# Tuning a nanobody against THAP4

The starting design is a 112-residue nanobody modeled against the strands and neighboring loops of peroxynitrite isomerase THAP4 isoform X1 from Hyperolius riggenbachi. All structures and binding effects described here are computational estimates, with no experiment behind them.

Target sequence, possibly a single domain: MACEGCKGVPPLNPAVASLAWMLGTWVSDPPGEGEFPSIPSFRYNEEVVISHVGQPMLNFMACSSNAESGKPMHRECGFIRVKPGTNQVAFICAQNIGIVEVEEGVVEGEQLTLTSHSVGRMSFAKDPHVQQVSRIFRLTPEGKLEQIVSMATSCNSAFVLLWISHGHTGFS

Starting nanobody: EVQLVESGGGLVQAGGSLRLSCVASGIDYDLLAMAWYRQPPGNERDWVATILVKLPQYADSVKGRFTVSRDNAKNTLYLQMNSLEPEDTATYYCWDMRRKIWGQGTLVTVSS

A model of the two together, with the target as the first chain:
């Protein structure tokens, strides 16, 4: 009943087997790039941890920092689920900018495409307000996890946030 | 070795339509994450539309008038522009978000 000290990692739940390629600790290499209208592009370091405990979902956590200054930037956490018997995927995510979102889409091979189904926002979130998120996760032939994120905001000039992550599976 | 070539620009009267094409050259090229930008005379490049696989996003200034699409068999990205306004006058560029490659641009001039 209690956690055993010598217990290994539980088997991956079959419900998320189509996402097994996402598992690991991924560290940006080279640093990711963010591009926004009307401001200079920037580089960021990012760590993404995708793990599980044998439940029918994956755990997701991402932390980034400015590559030049080292200051903390974006953080996300959440869960990734698969509709049983389908390639339909949902990503339930909370972001440190004060939003929660459910993204939905499909997995095809080692590529996951997602767009926001719903976005909730804290009442005192600062402008510009994120209204839509779209992203791709893709395992490259080189074994890196690539992520591209595009955000549409509430102002007349939409911001497109591109987070490009190139990483390795870390030691697990 | 991979190039993006835009075409379809030209002079059009306000209220008119144009369809821009962006052809990717290179064997086994894909267009998974692509965008259209435009640069009005004397101004910075502005985002117009993004398409991630088959999920489009649009700048507020073009929503309802412009449609981005992709034909994978032809390695071609399209921008259908309807109800054109003089403010749409710009050089239009396609952008490959993953490879960070710009096309050379195609000029659109909208006369009143």
């Amino acid at each position: 009943m209690a956690c055993e000290g010598c217990k290994g990692v539980p088997p991956l739940n079959p419900a998320v087997a189509s996402l097994a390629w996402m598992l690991g600790t991924w560290v940006s290499d080279p640093p990711g790039e963010g591009e926004f209208p009307s401001i200079p592009s920037f580089r960021y370091n990012e760590e993404v941890v995708i793990s599980h405990v044998g439940q029918p979902m994956l755990n997701f956590m991402a932390c980034s920092s400015n590559a030049e200054s080292g200051k903390p930037m974006h953080r996300e956490c959440g869960f990734i689920r698969v509709k049983p018997g389908t390639n339909q995927v949902a990503f339930i995510c909370a972001q440190n900018i004060g939003i929660v979102e459910v993204e939905e889409g499909v997995v095809e091979g080692e590529q996951l495409t997602l767009t926001s189904h719903s976005v909730g926002r804290m009442s005192f979130a600062k402008d510009p307000h994120v209204q839509q998120v779209s992203r791709i996760f893709r395992l490259t032939p080189e074994g890196k996890l690539e992520q591209i994120v595009s955000m549409a905001t509430s102002c007349n000039s939409a911001f497109v946030l591109l987070w490009i992550s190139h990483g390795h599976t870390g030691f697990s | 070795e991979v190039q993006l070539v835009e075409s379809g620009g030209g002079l059009v009267q306000a209220g008119g339509s144009l369809r821009l094409s962006c052809v990717a050259s290179g064997i086994d090229y894909d267009l998974l994450a692509m965008a259209w930008y435009r640069q009005p005379p004397g101004n910075e490049r502005d985002w117009v539309a993004t398409i991630l696989v088959k999920l489009p996003q649009y700048a507020d200034s073009v929503k309802g008038r412009f449609t981005v699409s992709r034909d994978n068999a032809k390695n071609t990205l399209y921008l259908q522009m309807n109800s054109l306004e003089p403010e749409d006058t710009a050089t239009y560029y396609c952008w490959d978000m993953r490879r960070k490659i710009w096309g050379q641009g195609t000029l659109v001039t909208v006369s009143s």

Numbering runs sequentially along each chain, without an antibody scheme. In the binder's CDR2 loop, Leu52, Val53 and Leu55 lie against the target's strands, and Gln57 hydrogen-bonds to target Ser150. In CDR3, Met97 touches target Leu162, while Arg98 and Lys100 form salt bridges with target Glu146 and Glu33, respectively. Framework Trp47 rests on target Ala158 and Val160.

Each round edits the baseline, the best design so far, which is replaced only when a variant improves on it.

## Round 1: L52F+R98T

Binder Leu52 sits against target Ser134, Arg135 and Ile136. Binder Arg98 pairs with target Glu146 and touches Ile148, close to the target's similarly charged Arg138. With L52F+R98T, predicted affinity is essentially unchanged, and the baseline stays.

The pose shifts, and Phe52 additionally reaches target Ile148, Val149 and Ser150. Thr98 keeps the Ile148 contact but has no salt bridge. Extra packing may offset the lost charge pair, though the effects cannot be separated.

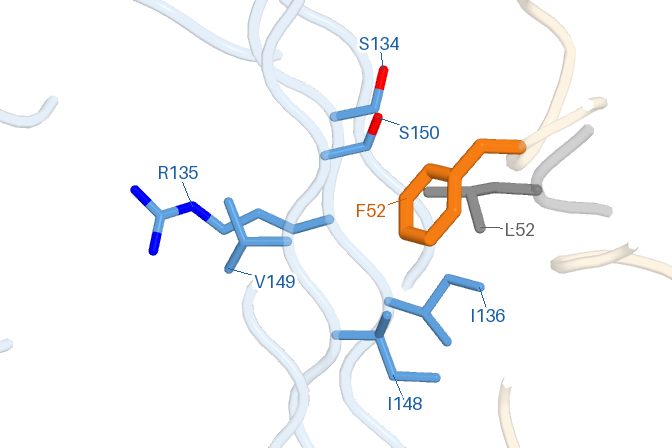
L52F beside target Ser134, Ile136 and Ile148, with the old side chain gray, the new one orange and target residues blue. Dashes in these pictures mark polar contacts in a single prediction; the discussion ignores those that don't recur across predictions.

## Round 2: A33Y+M97Y

Tyrosines replace CDR1 Ala33, which grazes target Ile136 and Ile148, and CDR3 Met97, which touches target Leu162. Predicted affinity decreases, so both edits are dropped.

The variant cannot be placed reliably, leaving no contacts to interpret. Crowding by a large ring in place of alanine is one possibility.

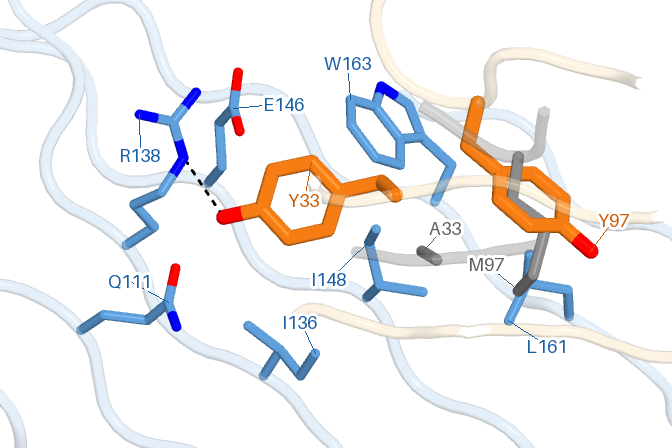
A33Y+M97Y with target Ile136, Ile148, Leu161 and Trp163.

## Round 3: L32F+R98Y

Aromatic rings replace CDR1 Leu32, in faint contact with target Gln111, Ile136 and Arg138, and binder Arg98, the partner of target Glu146. The variant is inferior by the score and is set aside.

Its position on the target is uncertain. Tyrosine cannot supply arginine's salt bridge, which may matter, but the phenylalanine could also contribute.

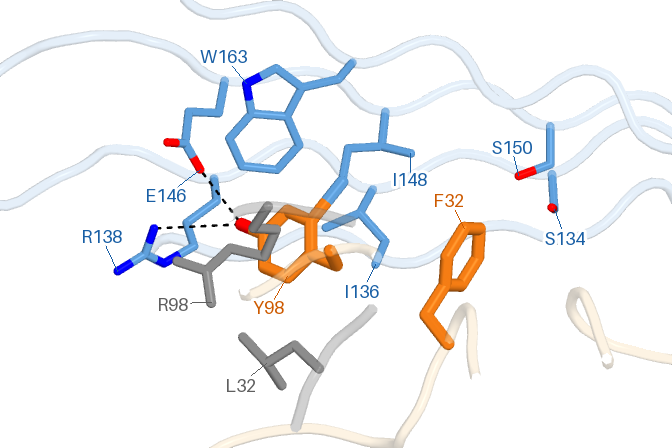
L32F+R98Y with target Ile136, Arg138, Glu146 and Ile148.

## Round 4: T50S+K100N

Thr50 in CDR2 only brushes target Ser150 and Val160, whereas binder Lys100 lies against target Glu33 in a salt bridge. T50S+K100N brings a predicted loss, and the baseline stands.

No dependable pose emerges. Removing lysine's charge is a bigger chemical change than removing threonine's methyl group, making it the likelier cause, although neither edit is isolated here.

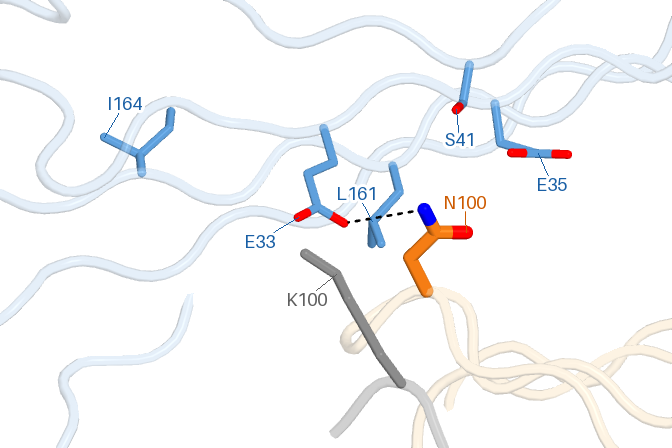
K100N with target Glu33, Glu35 and Ile164.

## Round 5: L52N+V53N

Polar amides replace binder Leu52, on target Ser134 through Ile136, and binder Val53, on target Thr113. Predicted affinity holds about level, and neither edit is kept.

In a shifted pose, Asn52 hydrogen-bonds to target Ser134 and Ser150, and Asn53 to target Thr115 and the Leu114 backbone. Binder Gln57 loses its bond to the side chain of target Ser150. Polar groups must shed water to enter an interface, so the new bonds may simply repay that cost.

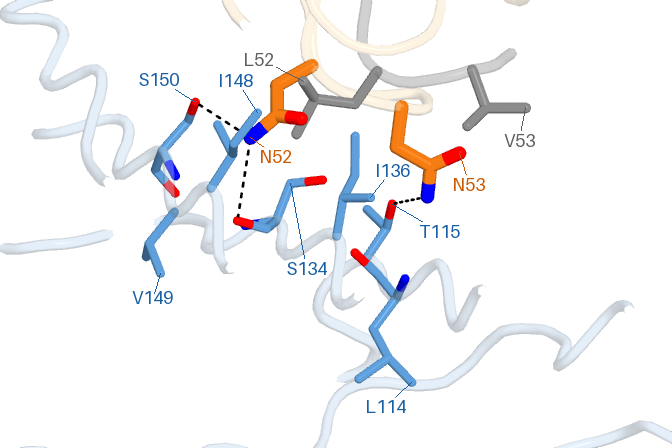
L52N+V53N with target Leu114, Thr115, Ser134 and Ser150.

## Round 6: L55I

Binder Leu55 rests on target Thr115, and L55I moves its branch point toward the backbone. The two designs are comparable by the score, so leucine stays.

Ile55 touches the same threonine. Equal size and similar hydrophobicity probably make the two interchangeable here.

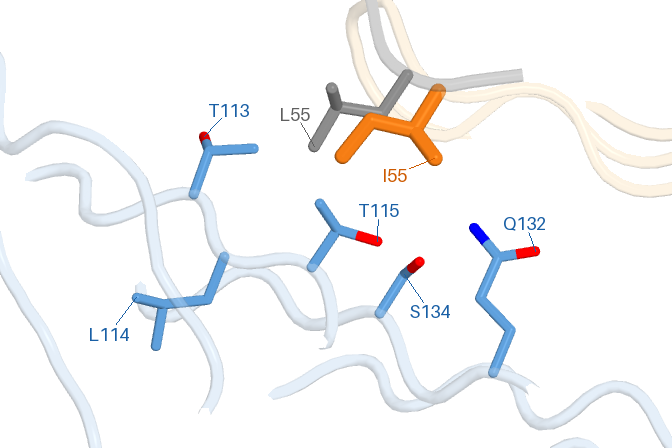
L55I with target Thr113, Thr115 and Gln132.

## Round 7: L52M

L52M puts an unbranched, flexible side chain where binder Leu52 meets target Ser134, Arg135 and Ile136. Predicted affinity increases, and this variant becomes the baseline.

Met52 retains those contacts and extends to target Ile148, Val149 and Ser150. The pose adjusts, bringing binder Leu55 against target Gln132. Methionine likely helps by molding itself across neighboring strands. Phenylalanine has the same reach in round 1, where R98T may mask a benefit.

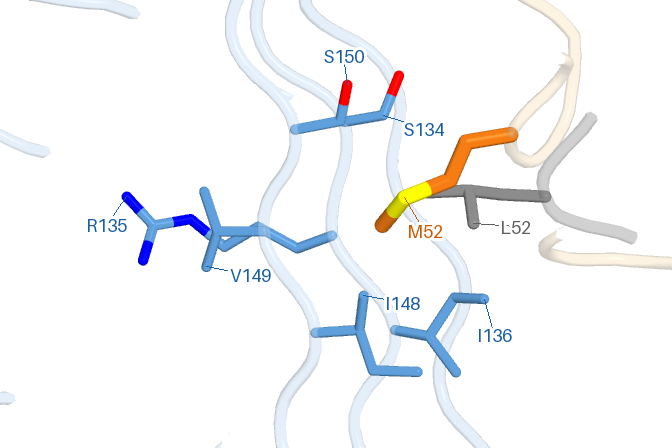
L52M with target Ser134 through Ile136 and Ile148 through Ser150.

## Round 8: Q57M

Binder Gln57 now hydrogen-bonds to target Ser150 and touches Ala152 and Val160. Q57M leaves predicted affinity much the same and is not adopted.

Met57 gives up the bond and lies against target Ala152 and Ala158, while binder Tyr58 gains a backbone hydrogen bond to target Asn156. These contacts plausibly compensate.

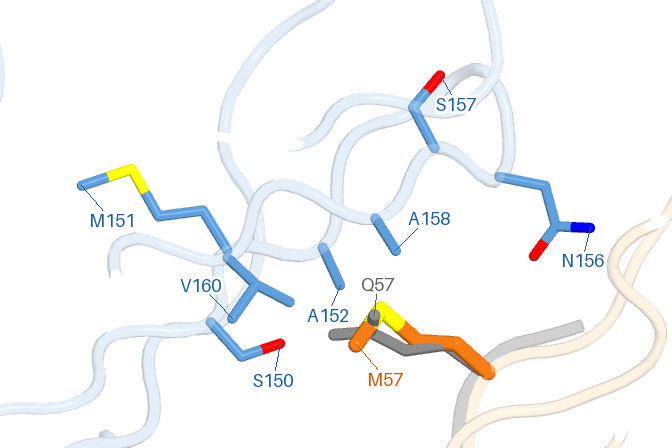
Q57M with target Ser150, Ala152, Asn156 and Ala158.

## Round 9: M97Q+K100Y

Both edits fall in CDR3, where Met97 contacts target Leu162 and Lys100 pairs with target Glu33. M97Q+K100Y is expected to reduce affinity sharply, and the baseline remains.

The modeled placement is too uncertain to show new contacts. Losing the charge pair, making a hydrophobic contact polar, or both could be responsible.

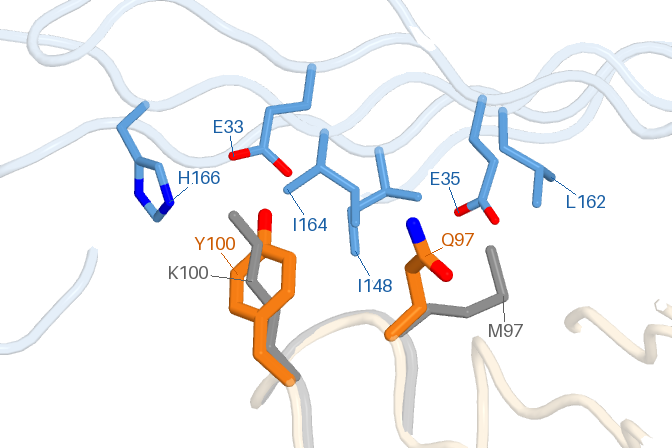
M97Q+K100Y laid onto the earlier design's pose, with target Glu33, Glu35 and Leu162.

## Round 10: R98N

Binder Arg98 pairs with target Glu146 and lies against Ile148 and the positively charged Arg138. The neutral replacement R98N gives a predicted loss, so arginine is retained.

Asn98 keeps only the contact with target Ile148. The salt bridge and arginine's long reach appear to outweigh any repulsion from target Arg138, so a nearby like charge need not justify removing a residue.

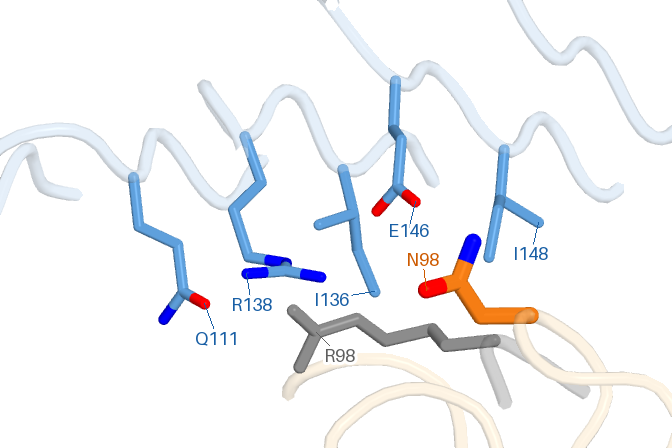
R98N with target Arg138, Glu146 and Ile148.

## Round 11: K100A

K100A cuts binder Lys100, the partner of target Glu33, back to a methyl group. Predicted affinity decreases steeply, and the edit is discarded.

There is no trustworthy pose, but this single edit ties the loss to position 100. Alanine has neither lysine's charge nor its length, suggesting that the salt bridge anchors CDR3.

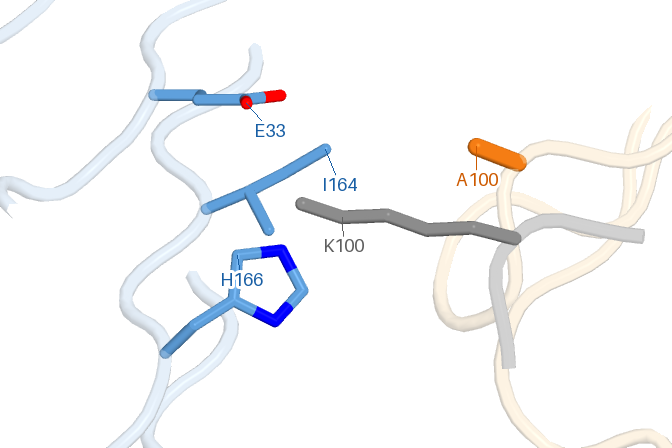
K100A with target Glu33, Ile164 and His166.

## Round 12: M97W

A bulky indole replaces the side chain of binder Met97, which rests on target Leu162. No appreciable change in affinity is predicted for M97W, and it is not carried forward.

Trp97 keeps that contact and also touches target Glu35. The site evidently has room, but a largely nonpolar ring may gain little beside a carboxylate.

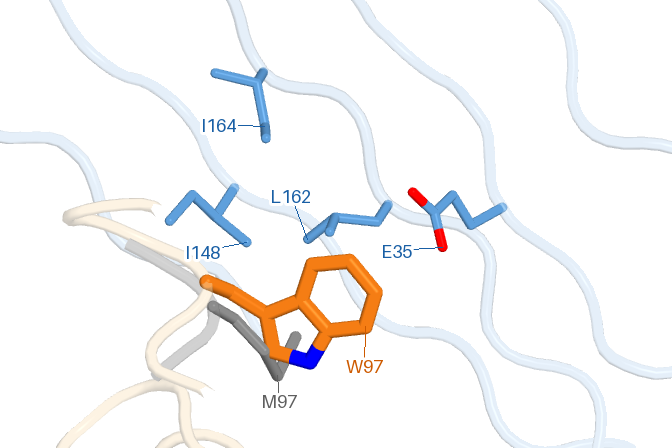
M97W with target Glu35, Leu162 and Ile164.

## Round 13: M97I

Binder Met97, still against target Leu162, becomes the shorter, branched isoleucine. M97I is superior by the score and joins L52M in the baseline.

Ile97 contacts target Trp163 instead, while binder Met52 loses touch with target Ile136. A stiffer hydrophobic side chain may settle more cheaply against the target, but the contacts alone do not explain the gain.

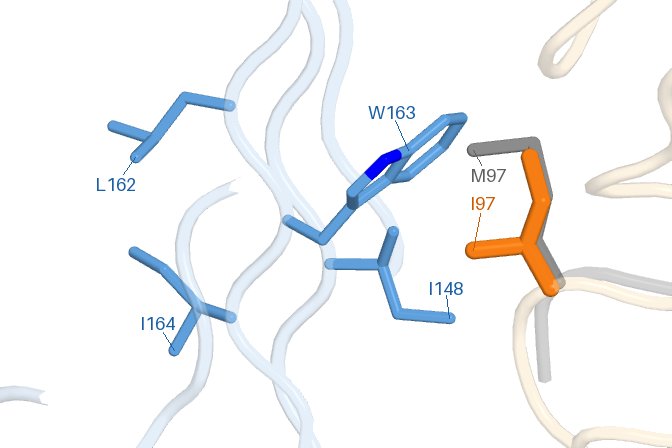
M97I with target Ile148, Leu162 and Trp163.

## Round 14: V53N+L55V

In this baseline, binder Val53 touches target Thr113 and Ile136, and binder Leu55 touches target Gln132 and Ser134. V53N+L55V is expected to enhance affinity, and both edits are carried forward.

Asn53 hydrogen-bonds to target Thr113, and Val55 sits on target Thr115. As the pose shifts, binder Ala33, Met52 and Lys100 gain packing against target Ile148, Ile136 and Glu33, respectively, while framework Tyr37 and Trp47 lose some contacts. Threonine offers both a hydroxyl and a methyl, which may suit this polar and nonpolar pair. Neither edit can be credited alone.

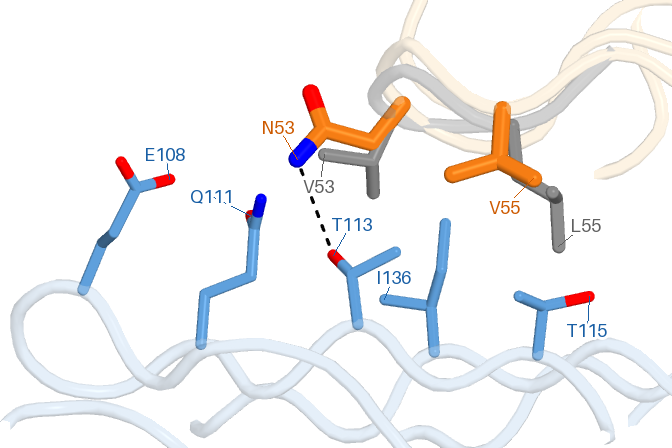
V53N+L55V with target Thr113, Thr115 and Ile136, the old binder laid onto the new pose.

## Round 15: L32V+Q57A

Binder Leu32 now lies against target Gln111 and Ile136, while binder Gln57 touches target Gln132 and bonds to Ser150. Shortening both with L32V+Q57A produces a large predicted loss, leaving the baseline in place.

Val32 and Ala57 hardly reach the target, and a new salt bridge from binder Asp30 to target Arg138 does not compensate. Lost packing is a plausible cause, since round 8 suggests that the hydrogen bond itself can be replaced.

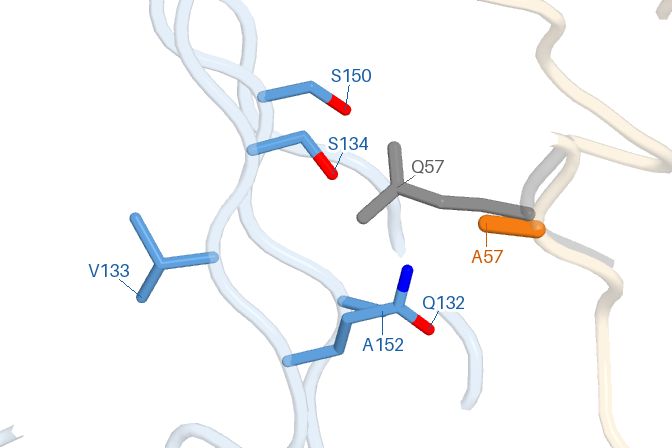
Q57A with target Gln132, Ser150 and Ala152.

## Round 16: A33P+A59F

Binder Ala33 contacts target Ile148, and CDR2 Ala59 skims target Asn156. A33P+A59F is markedly inferior by the score and is rejected.

Pro33 still touches target Ile148, Phe59 meets target Asn156 and Ser157, and binder Leu32 loses target Ile136. These changes scarcely explain so large a drop. Proline may strain the backbone, or the ring may fit poorly beside the polar loop.

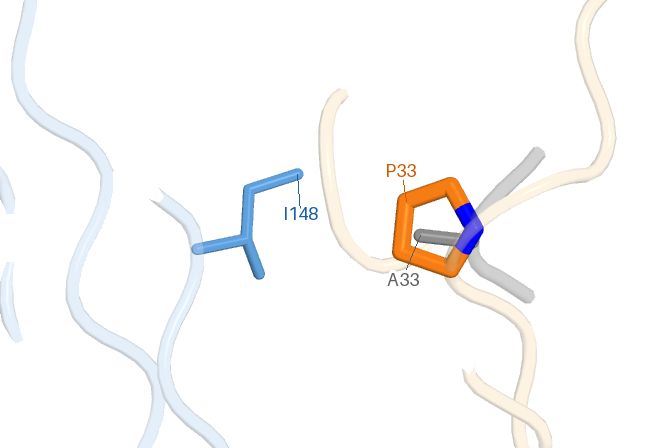
A33P with target Ile148.

## Round 17: K100N

Binder Lys100 now lies against target Glu33 and Leu162, with its salt bridge intact. With K100N alone, predicted affinity decreases, so lysine stays.

Asn100 makes only glancing contact with target Glu33 and Glu35. As with the other replacements here, the likely problem is the absence of a long, positive side chain facing an acidic patch.

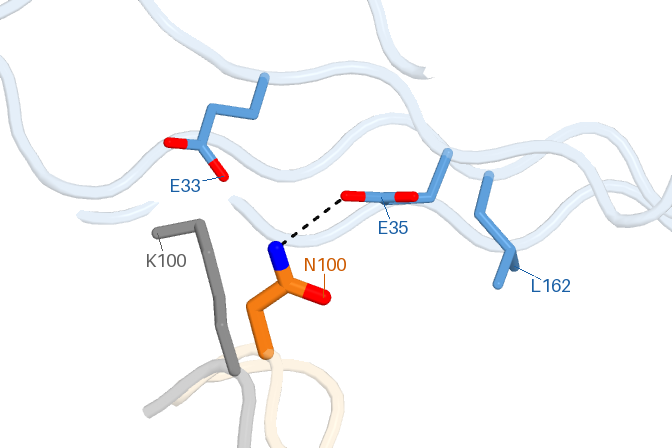
K100N with target Glu33, Glu35 and Leu162.

## The resulting design

The best design carries L52M+V53N+L55V+M97I. Its predicted affinity is far above that of the start, and its modeled interface is moderately confident.

Final sequence: EVQLVESGGGLVQAGGSLRLSCVASGIDYDLLAMAWYRQPPGNERDWVATIMNKVPQYADSVKGRFTVSRDNAKNTLYLQMNSLEPEDTATYYCWDIRRKIWGQGTLVTVSS

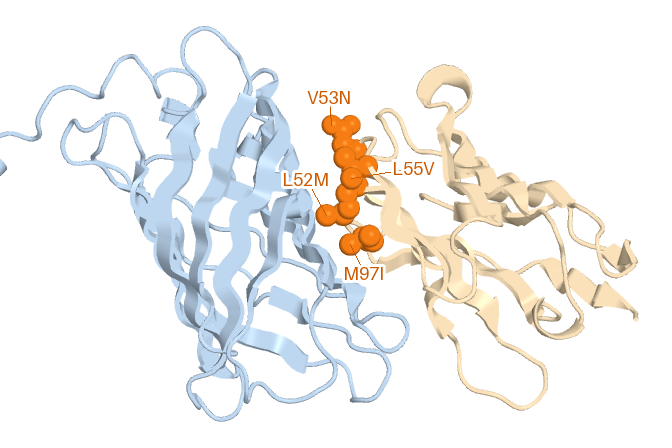
The whole final complex, with the target pale blue, the binder pale orange and side chains that differ from the start as orange spheres.

## What this target wants from a binder

The predictions favor nonpolar packing over the target strands around Ile136 and Ile148, supplied by a flexible methionine at binder position 52 alongside Leu32 and Ala33. Nearby, they favor Asn53 and Val55 together against target Thr113 and Thr115. Binder position 57 appears to need reach, with glutamine and methionine comparable.

In CDR3, the predictions favor long, positive side chains: Arg98 for target Glu146 and Lys100 for target Glu33. Isoleucine is preferred at binder position 97, although it is not among the final interface's main contacts and may act indirectly.

The clearest thing to avoid is removing either CDR3 charge. Paired edits also argue, less specifically, against shortening binder positions 32 and 57 together and against tyrosine or proline at 33. Added bulk or new hydrogen bonds alone do not ensure a predicted gain.